# Side-chain swaps in a minibinder against a Rieske domain-containing protein

Target, a Rieske domain-containing protein: MARFVTVAKADSIQPGQMIKVEIDNLPVAVANVGGAFHAFDDTCTHEDCSLAEGELARTVVTCPCHFAEFDIRTGAVLAPPATVPLKVYPVRVQGNDLQVEF

Starting binder: GEEEMLASLSPEDRAALAFEIGIPGVARILREDRELVEEGRLSLKEAARLMREIREELRAEAERTGLPIEETEEKQMALAHYIRMAAKRAAQ

All structures and binding effects here are computed rather than measured, and may be mistaken.

## Leu50 to Met, Ala87 to Leu

Q: The starting binder is the template, the design each variant is built on and compared with. Neither its Leu50 (helix 4) nor its Ala87 (helix 5) steadily touches the target. What do these swaps do to the interaction?

A: They are predicted to tighten it greatly, and this variant becomes the template. Leu87 rests against target Phe67, which binder Arg84 stops touching, while Met50 makes no lasting contact. Leucine's longer nonpolar reach probably helps, though neither swap is tested alone.

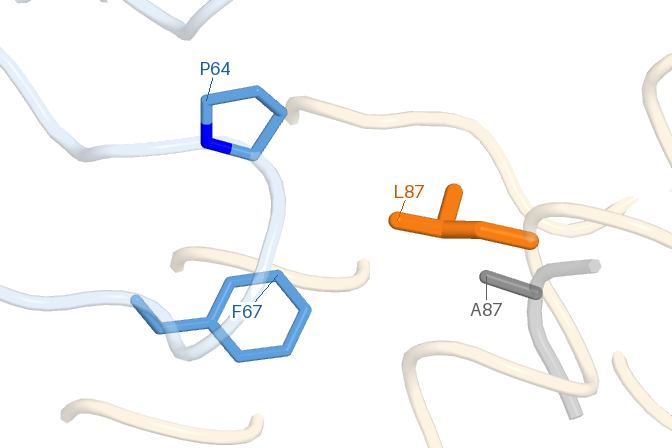
Ala87 to Leu near target Pro64 and Phe67, with the old side chain gray, the new one orange and target residues blue. In every panel, a dashed line is a polar contact in that particular model; the discussion ignores those that don't recur across predictions.

## Met51 to Phe, Arg84 to Ile

Q: Binder Met51 (helix 4) lies against target Phe67, while binder Arg84 (helix 5) touches target Cys65 and hydrogen-bonds to target His66. Does this variant bind more tightly or more loosely?

A: Far more loosely, by prediction, so the template stays. No reliable bound structure emerges. Isoleucine cannot replace arginine's side-chain hydrogen bonding, and a rigid ring may not fit where flexible methionine does.

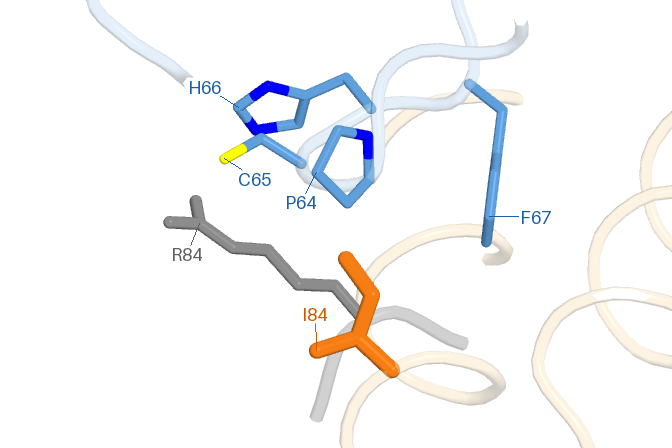
Arg84 to Ile near target Cys65, His66 and Phe67.

## His81 to Asp, Arg84 to Met

Q: Binder His81 (helix 5) leans on target His66, the hydrogen-bond partner of binder Arg84. Does this variant retain less affinity than the template?

A: Yes, its computed affinity is much lower. Asp81 only grazes target His66, Met84 meets target Phe67, and binder Leu87 loses that ring. New hydrogen bonds from binder Arg55 and Glu73 apparently cannot offset the weakened hold on target His66.

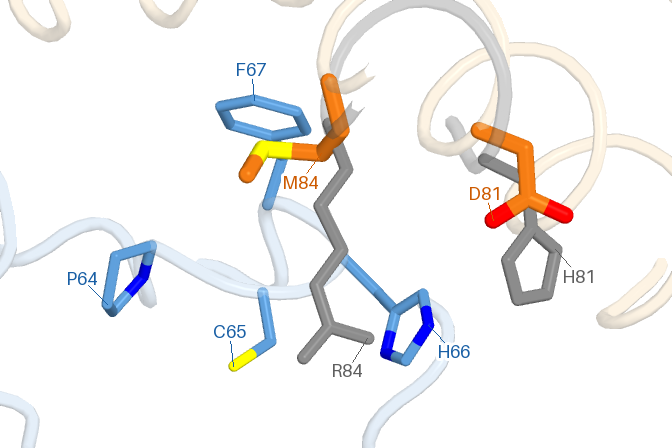
Arg84 to Met and His81 to Asp near target Cys65, His66 and Phe67.

## Met51 to Lys, Arg84 to Gly

Q: Binder Met51 covers target Phe67, and binder Arg84 holds target Cys65 and His66. What do these swaps mean for target engagement?

A: Much weaker engagement is expected, with no dependable pose. Lysine would bring charge to a nonpolar contact, while glycine removes a side chain and may destabilize the helix.

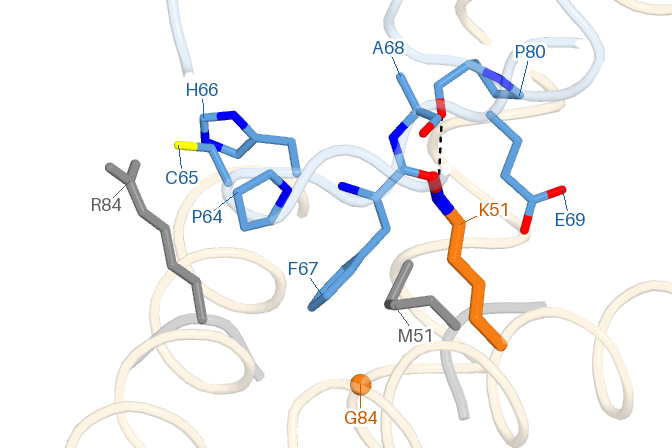
Met51 to Lys and Arg84 to Gly near target Cys65, His66, Phe67 and Glu69.

## Arg52 to Val, Ala80 to Val

Q: Binder Arg52 (helix 4) forms a salt bridge with target Glu69, and binder Ala80 (helix 5) sits against target His66 and Phe67. What happens to the interaction?

A: It loosens sharply in the model. Val80 keeps alanine's partners, but Val52 instead touches target Glu55 and Thr62, and the binder shifts. The lost charge pair, the added bulk at position 80, or both may be responsible.

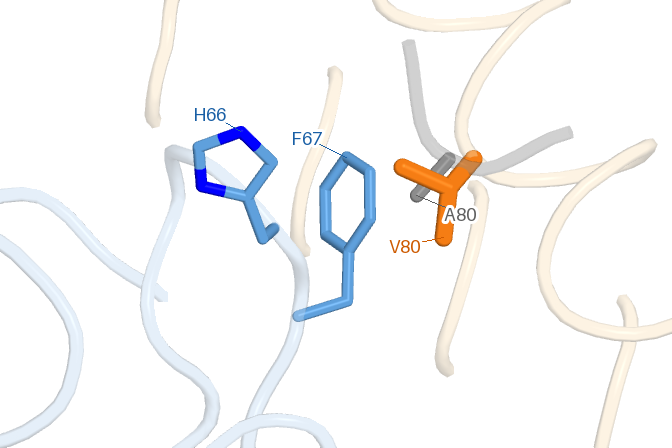
Ala80 to Val near target His66 and Phe67.

## Arg52 to Gly, Arg55 to Asn

Q: Both arginines, on binder helix 4, pair with target Glu69. Arg55 also hydrogen-bonds to the backbone of target Phe67 and touches target Ala79 and Pro80. Is binding tighter or looser?

A: Looser than the template, the prediction says. Gly52 scarcely reaches target Glu69, and Asn55 only brushes target Ala79 and Pro80. Losing both positive charges opposite the glutamate is a likely cause.

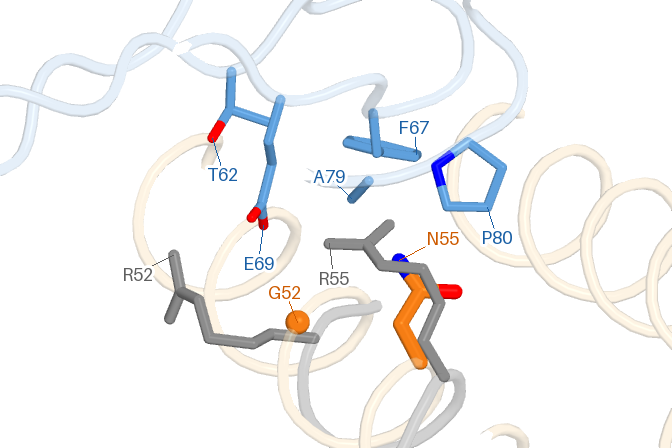
Arg55 to Asn and Arg52 to Gly near target Phe67, Glu69, Ala79 and Pro80.

## Met51 to Ile, Gln76 to Trp

Q: Binder Met51 contacts target Phe67, and binder Gln76 (helix 5) hydrogen-bonds to the backbone of target Pro80. Does this variant lose affinity?

A: Yes, it is predicted to retain far less, and its placement is uncertain. Branched isoleucine and bulky tryptophan may fit poorly where slimmer, flexible chains sit.

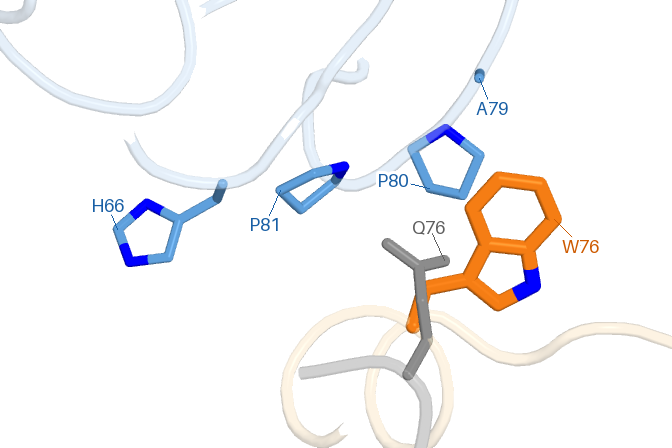
Gln76 to Trp near target His66, Ala79, Pro80 and Pro81.

## Ala80 to Tyr, Leu87 to Gln

Q: Binder Ala80 and Leu87 both touch target Phe67, and Ala80 also meets target His66. How should engagement change?

A: It is expected to weaken greatly, and no trustworthy pose is found. Tyrosine may overfill alanine's space, while polar glutamine is probably a poorer partner than leucine for the phenyl ring.

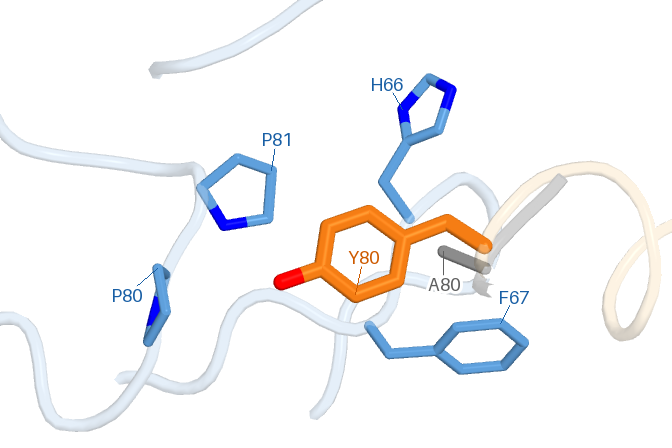
Ala80 to Tyr near target His66, Phe67, Pro80 and Pro81.

## Asp33 to Asn, Ile83 to Val

Q: Binder Asp33 (helix 3) has no regular target partner, while binder Ile83 (helix 5) rests on target Phe67. What do these swaps do to the interaction?

A: They tighten it in the model, and both join the template. Val83 still touches target Phe67, and Asn33 gains no partner, so the contacts do not explain the improvement.

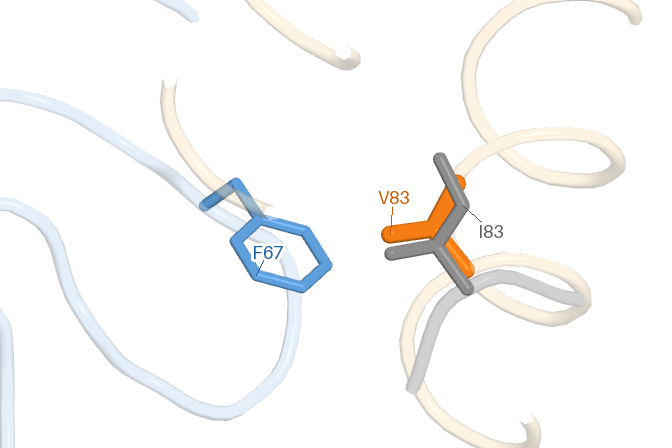
Ile83 to Val near target Phe67.

## Lys45 to Tyr, Val83 to His

Q: Binder Lys45 (helix 4) lies along target Glu55, and binder Val83 meets target Phe67. Does this variant bind more tightly or more loosely than the template?

A: Much more loosely, as computed, and without a convincing pose. Tyrosine removes a positive charge beside an acid, and histidine puts a polar ring into a nonpolar contact. Either could hurt.

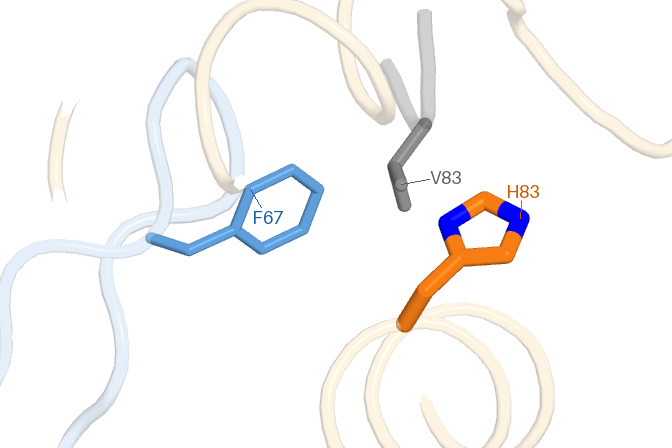
Val83 to His near target Phe67, with the variant overlaid on the earlier design's pose.

## Met51 to Val, Gln76 to Met

Q: Binder Met51 touches target Phe67, and in this template binder Gln76 rests against target Pro80. Is less affinity retained?

A: Yes, far less is predicted. Val51 still reaches target Phe67, but Met76 has no stable contact. Shorter valine may cover the ring less well, and the loss at target Pro80 may add to the cost.

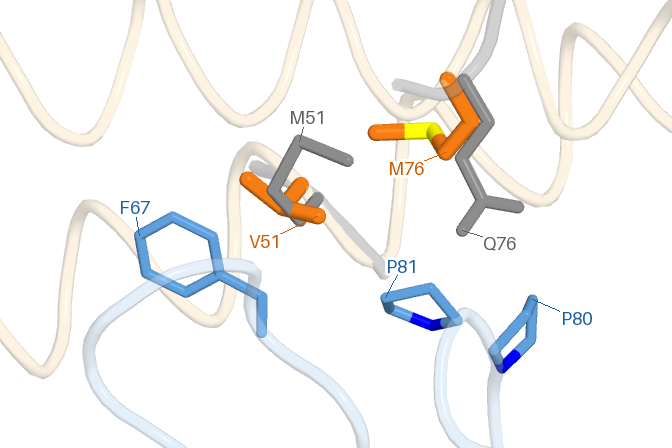
Met51 to Val and Gln76 to Met near target Phe67, Pro80 and Pro81.

## Lys45 to Arg, Met51 to Ala

Q: Binder Lys45 contacts target Glu55, and binder Met51 contacts target Phe67. What is the consequence for engagement?

A: Modelled engagement is far weaker, with no settled pose. Arginine preserves the charge, so suspicion falls on alanine's smaller nonpolar surface, although the two effects are not separated.

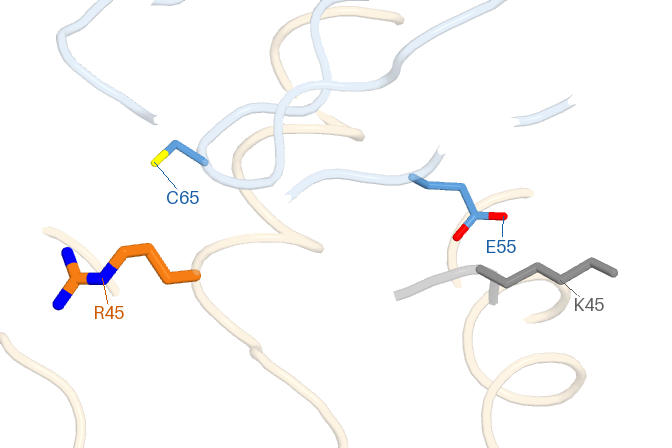
Lys45 to Arg near target Glu55 and Cys65, with the variant overlaid on the earlier design's pose.

## Gly22 to Asp, Leu44 to Ile

Q: Binder Gly22 (helix 2) makes no lasting target contact, while binder Leu44 (helix 4) nestles against target Gly54, Glu55 and Pro64. How does the interaction respond?

A: It is predicted to tighten, and the template takes both swaps. Ile44 keeps the same partners and Asp22 acquires none, so the contacts leave the gain unexplained.

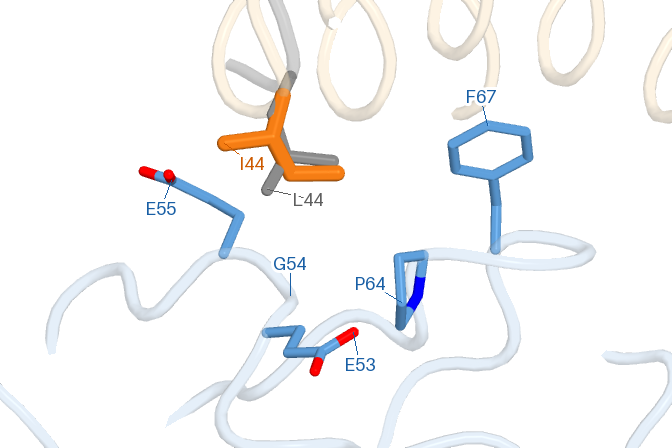
Leu44 to Ile near target Gly54, Glu55 and Pro64.

## Ala48 to Ser, Arg84 to Ile

Q: Binder Ala48 (helix 4) sits against target Glu55 and Thr62, and binder Arg84 holds target Cys65 and His66. Is binding tighter or looser?

A: Far looser, by prediction. Ser48 keeps alanine's partners, while Ile84 touches target Cys65 and Phe67 without bonding to target His66. Binder His81 gains a hydrogen bond to that histidine, and target Phe67 gains binder Ala80 but loses binder Leu87. As with methionine, a nonpolar residue at position 84 may compete with Leu87 for the ring.

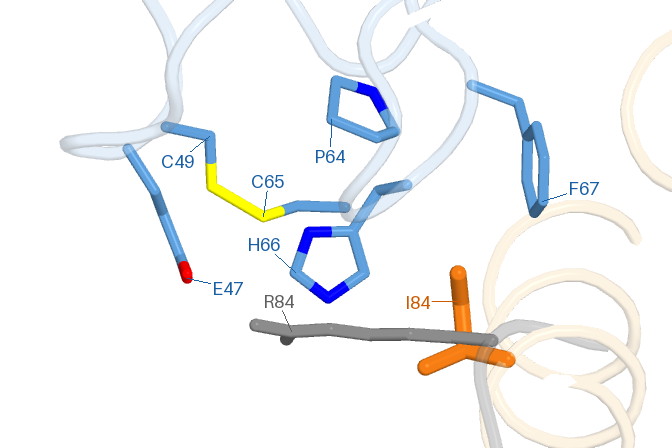
Arg84 to Ile near target Pro64, Cys65, His66 and Phe67.

## Arg55 to Leu, Gln76 to Lys

Q: Binder Arg55 engages target Phe67, Glu69, Ala79 and Pro80, while binder Gln76 now only skims target Pro80 and Pro81. Does this variant retain less affinity?

A: Yes, computed affinity falls steeply, and no credible pose remains. Leucine's side chain can supply neither arginine's salt bridge nor its hydrogen bond to the target backbone, a plausible cause, though Lys76 may contribute.

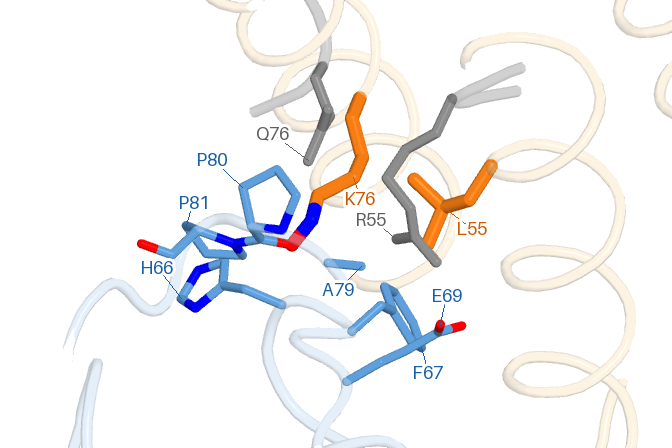
Arg55 to Leu and Gln76 to Lys near target Phe67, Glu69, Pro80 and Pro81.

## Ala48 to Val, Gln76 to Asn

Q: Binder Ala48 touches target Glu55 and Thr62, and binder Gln76 grazes target Pro80 and Pro81. What follows for engagement?

A: It is expected to be much weaker. The binder moves, and neither new residue holds a contact. Binder Arg55 loses target Ala79 and Pro80, and binder Leu87 loses target Phe67. Valine may be too bulky for alanine's place.

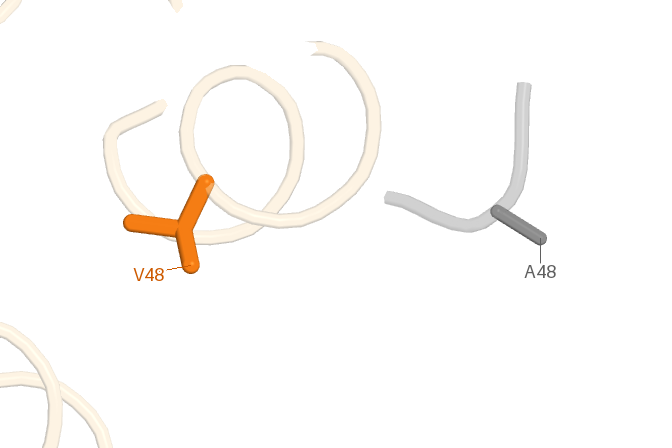
Ala48 to Val, with the old binder overlaid on the new pose and no target residue near enough to draw.

## Ala47 to Met, Arg52 to Tyr

Q: Binder Ala47 (helix 4) abuts target Phe67, and binder Arg52 pairs with target Glu69. What do these swaps do to the interaction?

A: They loosen it greatly in the model. Met47 still meets target Phe67, and Tyr52 touches target Ala57, Val60 and Glu69 with no salt bridge. The pose shifts, taking binder Ile44 and Lys45 off target Glu55. Lost charge and added bulk may together unseat helix 4.

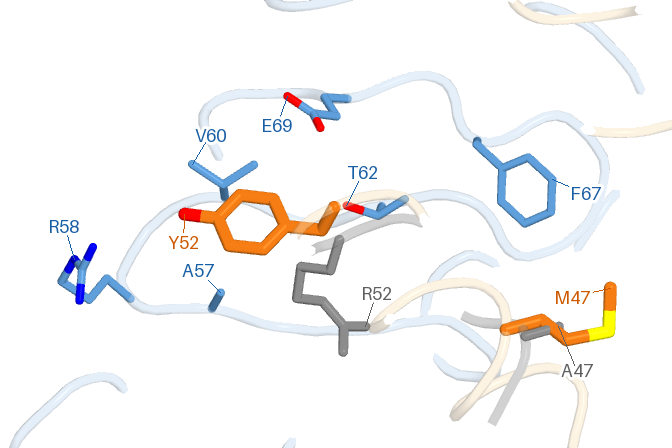
Arg52 to Tyr and Ala47 to Met near target Ala57, Val60, Phe67 and Glu69, with the old binder overlaid on the new pose.

## Gln76 to Phe, Ala80 to Val

Q: Binder Gln76 brushes target Pro80 and Pro81, and binder Ala80 rests on target His66. Does this variant bind more tightly or more loosely?

A: Far more loosely, the prediction says. Phe76 hardly reaches target His66, Val80 touches target His66 and Phe67, and binder Arg55 gains a hydrogen bond to the backbone of target Pro80. These contacts do not account for the loss, though crowding at position 80 would fit every swap tried there.

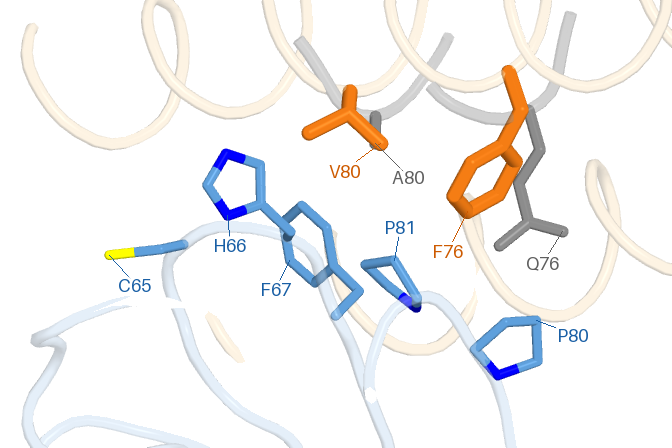
Ala80 to Val and Gln76 to Phe near target His66, Phe67, Pro80 and Pro81.

## The resulting design

The best design carries Gly22 to Asp, Asp33 to Asn, Leu44 to Ile, Leu50 to Met, Ile83 to Val and Ala87 to Leu. It is predicted to bind far better than the starting binder, with a confidently modelled interface.

Its sequence: GEEEMLASLSPEDRAALAFEIDIPGVARILRENRELVEEGRLSIKEAARMMREIREELRAEAERTGLPIEETEEKQMALAHYVRMALKRAAQ

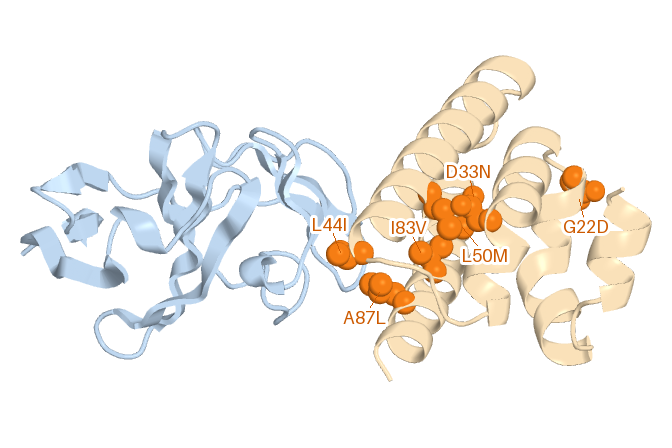
The whole final complex, with the target pale blue, the binder pale orange and side chains that differ from the start as orange spheres.

## What this target wants from a binder

Binder helices 4 and 5 carry the interface. Because the swaps come in pairs, each position's preference is an inference.

The predictions favor a nonpolar cradle for target Phe67, built from small Ala47, flexible Met51, compact Val83 and longer Leu87 on the binder. Around it they favor binder arginines: Arg52 and Arg55 pair with target Glu69, Arg55 also bonds to the backbone of target Phe67, and Arg84 bonds to target His66. On one flank, binder Ile44, Lys45 and Ala48 gather around target Glu55. On the other, binder Met77 and Ala80 meet target His66.

The predictions disfavor enlarging the binder's alanines at 47, 48 and 80, removing any of those arginines, or placing polar residues at 83 and 87. Every variant that replaces binder Met51 or Gln76 also fares far worse, even though Gln76 ends with little target contact, so both appear worth keeping.